Nanobody mutations against a Pontibacter helix-turn-helix protein

The target is a helix-turn-helix protein from Pontibacter: MIFVIVSSCSVVKQREELLKALGIKIKEARIAKGLSHVQLASEADIAVSQVWRIETGKVNVTVVTLYAIADALDVSIYELLDSSRRGI

The starting binder is a nanobody, numbered sequentially along its chain: QVQLQESGGGSVQAGGSLRLSCVASGSTFGIYAMDWYRQAPGKQRELVAGILRDGSTYYGDFVKGRFTISRDNAKNTVYLQMDSLKPEDTAVYYCAASRERSTDRDMDYWGHGTQVTVSS

Backbone model:
Amino acid sequence: MIFVIVSSCSVVKQREELLKALGIKIKEARIAKGLSHVQLASEADIAVSQVWRIETGKVNVTVVTLYAIADALDVSIYELLDSSRRGI
Amino acid sequence: QVQLQESGGGSVQAGGSLRLSCVASGSTFGIYAMDWYRQAPGKQRELVAGILRDGSTYYGDFVKGRFTISRDNAKNTVYLQMDSLKPEDTAVYYCAASRERSTDRDMDYWGHGTQVTVSS
Repeated sequence: MIFVIVSSCSVVKQREELLKALGIKIKEARIAKGLSHVQLASEADIAVSQVWRIETGKVNVTVVTLYAIADALDVSIYELLDSSRRGI
Repeated sequence: QVQLQESGGGSVQAGGSLRLSCVASGSTFGIYAMDWYRQAPGKQRELVAGILRDGSTYYGDFVKGRFTISRDNAKNTVYLQMDSLKPEDTAVYYCAASRERSTDRDMDYWGHGTQVTVSS
């Protein structure tokens, strides 16, 4: 089975959209739990600047950091990664 | 270690402009993301703007296009151009440096702050 081949420009846009979608999911979950950026940063044991960068899709978050955020938000990591959720 | 020094603060009338500078020394500036934070009396410190090593920027919601962050790696300096200033922007402004490749928690380096006062 041959994978779908995309151009380097298309791959860059896909990564940016993935990171933005993830950031939106994290922001929505944080607001739903009633946490400020500072409170989420404290509960996830990360810098507050990282919360802002992650929520705006400006950095590629590590798996370890993503698990810490999901735990702080009391949600499944899969809920944060599920881009199709917007259609539910 | 990184040492950060802010300058360019002062008093200005509402609607005016100020340009803040933050000069870094003691370590390689180019490995850090740079941020501006502010803190008004009795309030929590809040993000104003940030700029990554690659020049990508992000802003706090209250900025609404009024401020612009930039960096000059040759001068180890980050700038905050503040336009259309409002009395609500009165605060101490802090420069901060951090690494982008954080896995758990980065150590932030903070400047001493510079006062911005906007009178109505």

All structures and effects described here are computed predictions for the binding interface, not measurements.

Round 1. The binder receives Asp35His, and the predicted outcome is a steep decline in binding. In the starting design, Asp35 of CDR1 forms a salt bridge with target Arg53. With histidine, the complex cannot be modelled reliably, which suggests that the arginine needs a negatively charged partner here. The starting design remains the current lead.

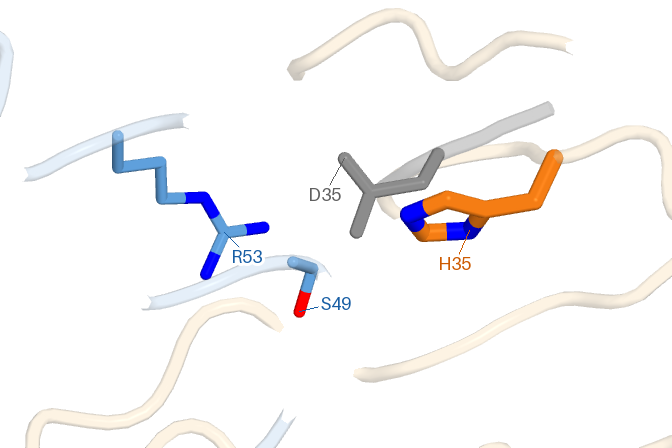
Asp35His near target Ser49 and Arg53, with the old side chain in gray, the new one in orange and target residues in blue. In every panel, a dashed line is a polar contact in that particular model; a bond that most other predictions lack is treated as absent in the text.

Round 2. Tyr58Trp/Glu100His/Asp104Trp is likely a major setback and is dropped. Tyr58 in CDR2 lies against target Trp52 and Arg53 and hydrogen-bonds to the latter. In CDR3, Glu100 has no stable contact, and Asp104 only grazes target Asp45, Ile46 and Thr65. The variant has no dependable placement. The bulky tryptophans may fit poorly, but no mutation can be singled out.

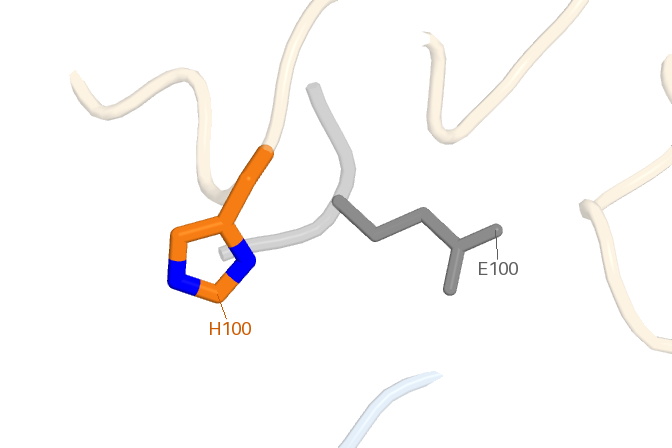
Glu100His, with the variant laid onto the earlier design's pose and no target residue close enough to draw.

Round 3. In mutant Tyr58His/Tyr59Phe/Ser102Asn, predicted target binding is preserved. His58 keeps the contact with target Trp52 but loses the packing and hydrogen bond to Arg53, while binder Leu47 gains contact with target Ser49. Binder positions 59 and 102 stay marginal, near target Trp52 and Gln50 respectively. The current lead is unchanged.

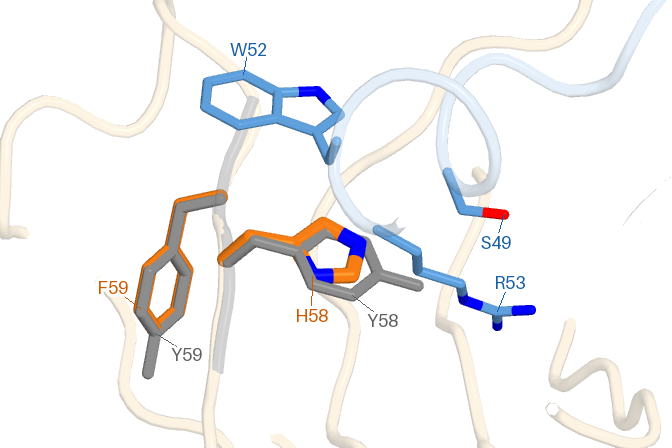
Tyr58His/Tyr59Phe with target Ser49, Trp52 and Arg53, the old binder laid onto the new pose.

Round 4. For Ala33Thr/Ser98Thr, the predicted binding verdict is unfavorable. Both binder positions adjoin target Arg53: Ala33 in CDR1 brushes it, and Ser98 in CDR3 hydrogen-bonds to it. The variant yields no trustworthy complex, so any disturbance around the arginine is only an inference. Neither mutation is kept.

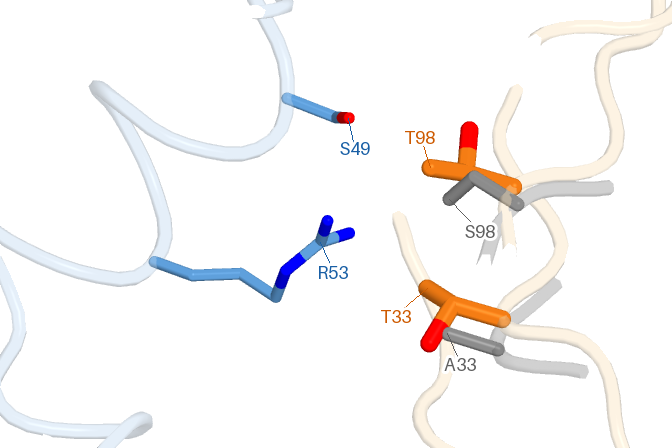
Ala33Thr/Ser98Thr near target Ser49 and Arg53.

Round 5. Given Tyr32Leu/Ser56Thr, the variant is expected to surpass the current lead by a wide margin. Position 32 in CDR1 has no lasting contact before or after. In CDR2, Ser56 also has none, but the new threonine rests against the target's own Thr56 and Lys58. Binder Leu47 gains contact with target Ser49, and the binder's Arg99 backbone hydrogen-bonds to target Arg53. Threonine's added methyl plausibly improves packing, although the mutations are not tested separately. This variant becomes the current lead.

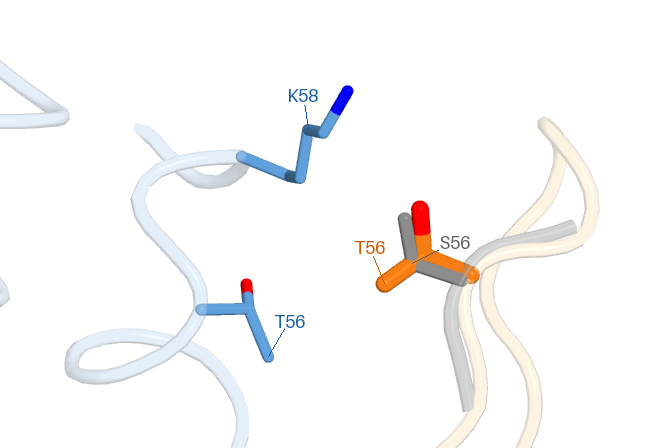
Ser56Thr with target Thr56 and Lys58, the old binder laid onto the new pose.

Round 6. The binder receives Thr56Ile, and predicted binding declines sharply. The threonine's contacts with target Thr56 and Lys58 give way to a complex too uncertain to interpret. Isoleucine is also branched but is larger and has no hydroxyl, so this polar patch may prefer a small polar partner. Threonine stays.

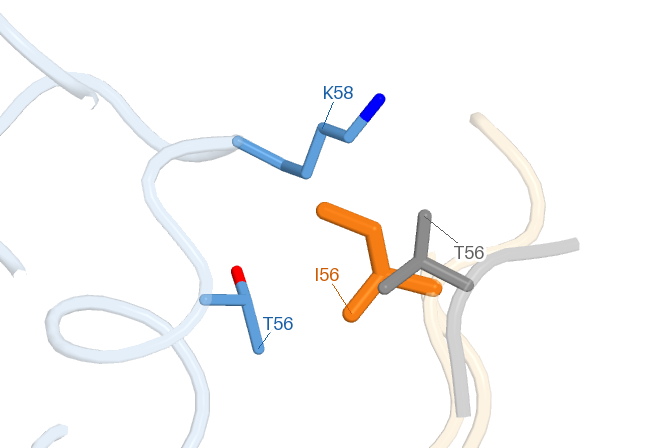
Thr56Ile near target Thr56 and Lys58, the variant laid onto the earlier design's pose.

Round 7. Ser98Tyr/Ser102Gly/Thr103Ser, all in CDR3, is likely a wash. Tyr98 replaces serine's hydrogen bond to target Arg53 with packing, and hydrogen-bonds to target Gln50. Position 102 loses its backbone bond to Gln50, and position 103 loses its faint contacts. Binder Asp104 gains hydrogen bonds to target Gln50 and Thr65, and binder Thr56 bonds to target Lys58, but the Arg99 backbone releases target Arg53. Gains and losses seem to cancel, and the current lead stands.

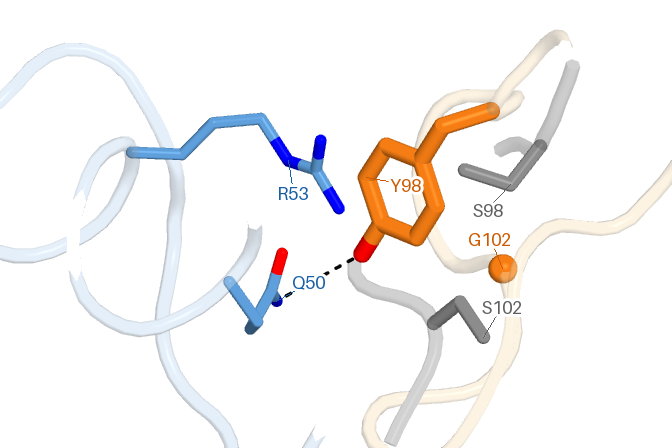
Ser98Tyr/Ser102Gly with target Gln50 and Arg53.

Round 8. In mutant Thr56Arg/Tyr58Phe/Ser98Thr, predicted target binding is greatly diminished. The mutations alter the binder's contact with target Thr56 and Lys58 and the side chains at 58 and 98 that hydrogen-bond to target Arg53. No reliable binding mode emerges. A long, positive arginine beside target Lys58 is a plausible liability, though it is not isolated here. The variant is discarded.

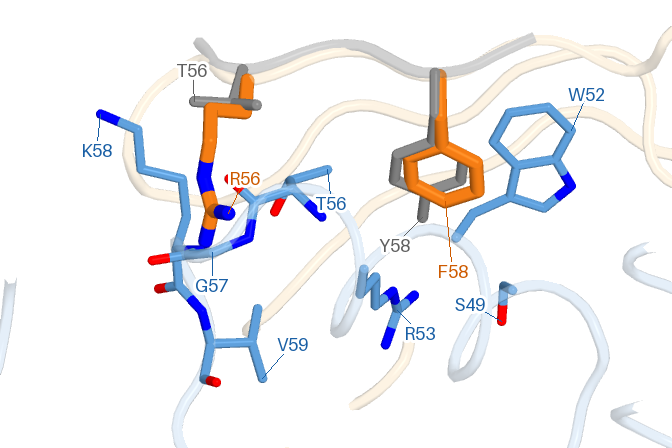
Thr56Arg/Tyr58Phe near target Ser49, Trp52, Arg53, Thr56 and Lys58, the variant laid onto the earlier design's pose.

Round 9. For Tyr58Phe alone, the predicted binding verdict is neutral. The ring still lies against target Trp52 and Arg53 and also meets Ser49. Its hydrogen bond to Arg53 disappears, as do those from binder Ser98 and Arg99. The ring therefore appears to matter more than the hydroxyl, and this mutation alone does not account for round 8. The current lead keeps tyrosine.

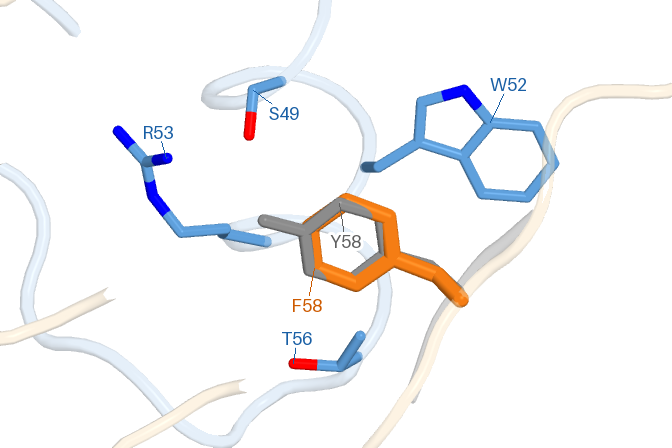
Tyr58Phe with target Ser49, Trp52, Arg53 and Thr56.

Round 10. Given Arg101Gly, the variant is expected to outperform the current lead. Arg101 in CDR3 touches target Asn60, whereas glycine makes no persistent contact. The gains lie elsewhere: binder Leu32 meets target Val59, and binder Asp104 settles against target Ile46 and hydrogen-bonds to Gln50, although the Arg99 backbone bond to target Arg53 is lost. Glycine may let the loop seat better, or removing a positive charge may suit this basic surface. The mutation is carried forward.

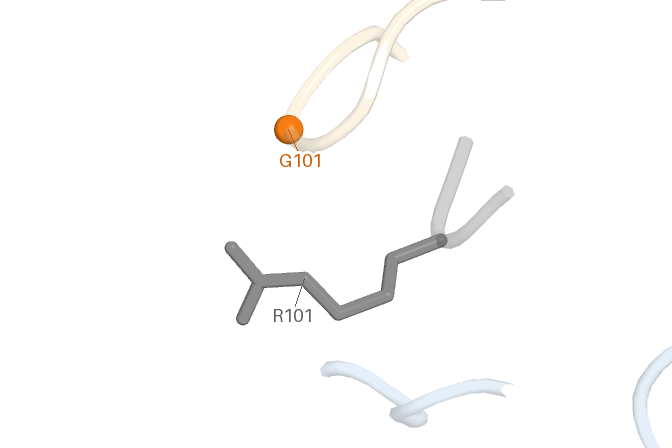
Arg101Gly, with the old binder laid onto the new pose and no target residue close enough to draw.

Round 11. The binder receives Tyr59His, with no real change in predicted binding. Either side chain at this CDR2 position only skims target Trp52, so little is at stake. The mutation is not adopted.

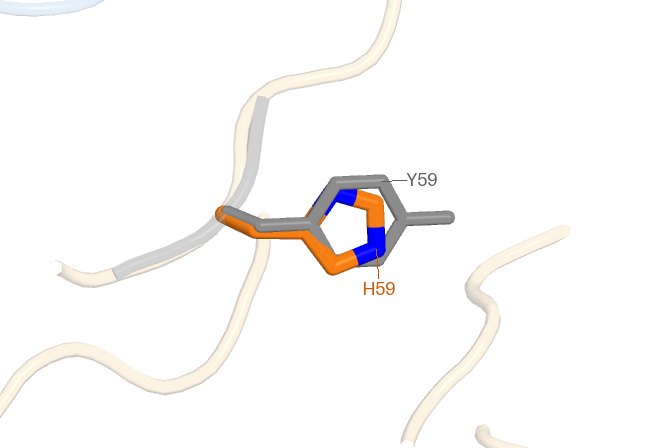
Tyr59His, with no target residue close enough to draw.

Round 12. Tyr58His is likely a severe setback and is not retained. Histidine still touches target Trp52 and hydrogen-bonds to Ser49, but leaves Arg53. The binder framework also loosens: Tyr37 loses target Val48 and Ser49, and Leu47 loses Trp52. The same mutation is tolerated in round 3, with other mutations and an earlier lead, so its cost appears to depend on context. Here the smaller, more polar ring may support the neighboring contacts less well.

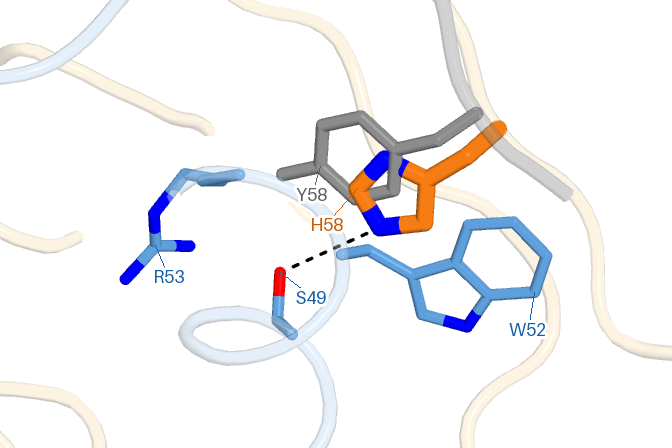
Tyr58His with target Ser49, Trp52 and Arg53.

Round 13. In mutant Tyr59Phe, predicted target binding is maintained. Phenylalanine has the same glancing contact with target Trp52 as tyrosine, which suggests that the hydroxyl contributes little. The current lead is unchanged.

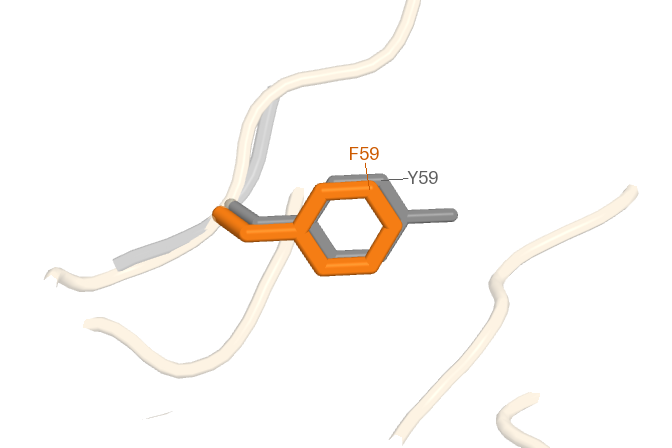
Tyr59Phe, with no target residue close enough to draw.

Round 14. For Tyr59Glu/Asp104Leu/Met107Thr, the predicted binding verdict is unfavorable. Binder positions 59 and 107 are peripheral before and after. Asp104, however, sits against target Ile46, hydrogen-bonds to Gln50 and Thr65, and pairs its backbone with that of Ala47. Leu104 gives all this up for contact with target Val64. Losing that polar network is the likeliest cause, although the mutation is not tested alone. The variant is dropped.

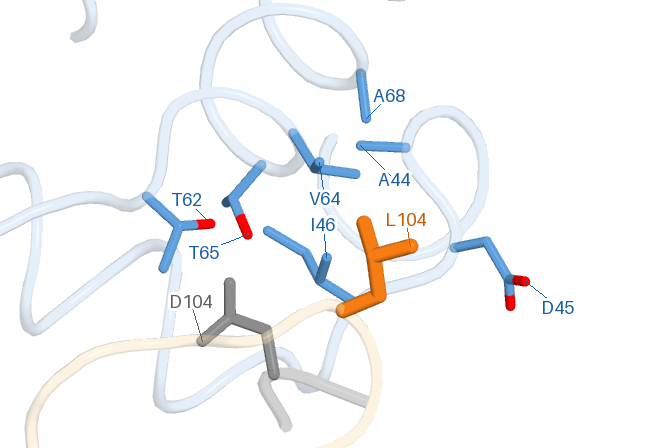
Asp104Leu with target residues including Asp45, Ile46, Val64 and Thr65.

Round 15. Given Ile31Leu/Leu32Asp/Ser98Thr, the variant is expected to fall far short of the current lead. Binder position 31 stays out of contact. Asp32 trades leucine's contact with target Val59 for a salt bridge to Arg53, and Thr98 lacks serine's hydrogen bond to that arginine. The binder shifts, making some new contacts, but its Asp35 loses both target Arg53 and Ser49. The new acid may draw the arginine away from its original partner. None of the mutations is kept.

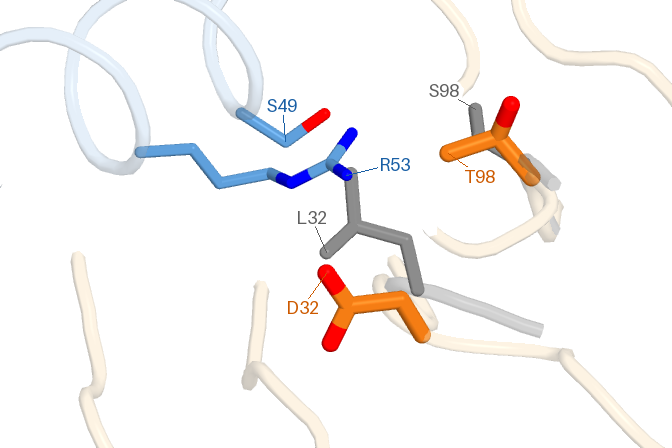
Leu32Asp/Ser98Thr with target Ser49 and Arg53, the old binder laid onto the new pose.

Round 16. The binder receives Ser98Ile/Thr103Pro/Met107Pro in CDR3, and the predicted outcome is an improvement. Ile98 lies against target Arg53 in place of serine's hydrogen bond. Position 103, previously free, now presses on target Gln50 and hydrogen-bonds to Arg53 through its backbone. Pro107 loses methionine's slight contacts, binder Ala33 leaves target Arg53, and binder Tyr37 and Leu47 leave target Val48. The prolines may stiffen the loop in a useful shape, but individual contributions are unresolved. This variant becomes the current lead.

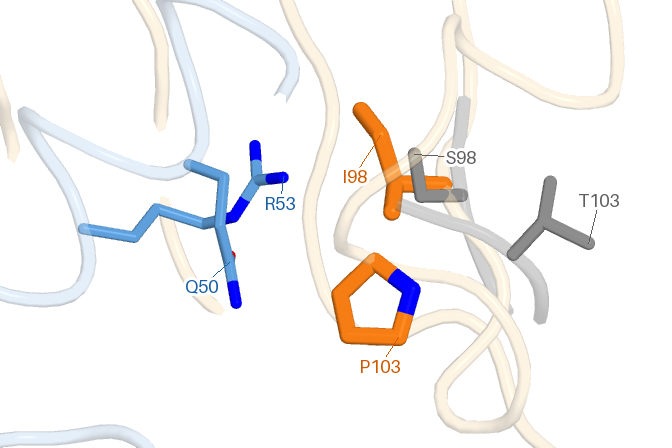
Ser98Ile/Thr103Pro with target Gln50 and Arg53, the old binder laid onto the new pose.

The best design overall carries Tyr32Leu/Ser56Thr/Ser98Ile/Arg101Gly/Thr103Pro/Met107Pro. It has a confidently modelled interface and is predicted to bind far better than the starting design.

Its sequence is: QVQLQESGGGSVQAGGSLRLSCVASGSTFGILAMDWYRQAPGKQRELVAGILRDGTTYYGDFVKGRFTISRDNAKNTVYLQMDSLKPEDTAVYYCAAIREGSPDRDPDYWGHGTQVTVSS

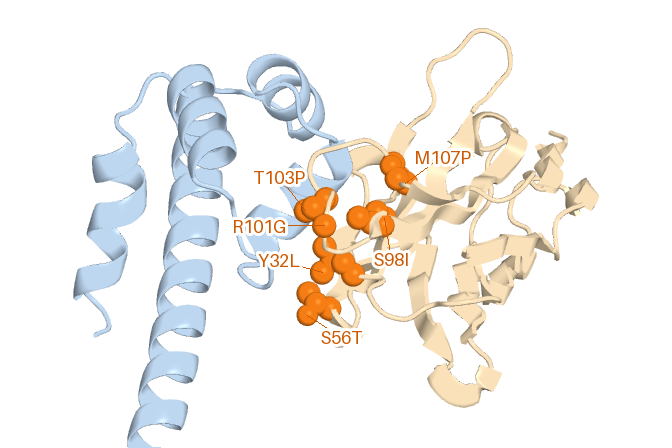
The final complex, with the target in pale blue, the binder in pale orange and side chains that differ from the start as orange spheres.

The predictions favor a binder built around target Arg53 and the helix that also bears Ser49, Gln50 and Trp52. Binder position 35 is best left as aspartate, pairing with the arginine, and position 58 as tyrosine or phenylalanine, covering Trp52 and Arg53. Binder Leu52 and Ile98 add nonpolar contact with the arginine, while framework Tyr37 bonds to target Ser49 and Leu47 meets Ser49 and Trp52. On one flank, a small polar threonine at binder position 56 suits target Thr56 and Lys58. On the other, binder Asp104 engages target Ile46, Ala47, Gln50 and Thr65, in a loop that fares better with glycine at 101 and best when Ile98, Pro103 and Pro107 are added together. Binder position 59 tolerates other aromatic rings.

The predictions disfavor histidine at binder position 35, isoleucine at 56 and, depending on context, histidine at 58. Arginine at 56, tryptophan at 58, a competing acid at 32, large nonpolar residues at 104 and threonine at 98 appear only in variants predicted to bind less well, but always alongside other mutations, so the case against each is less certain.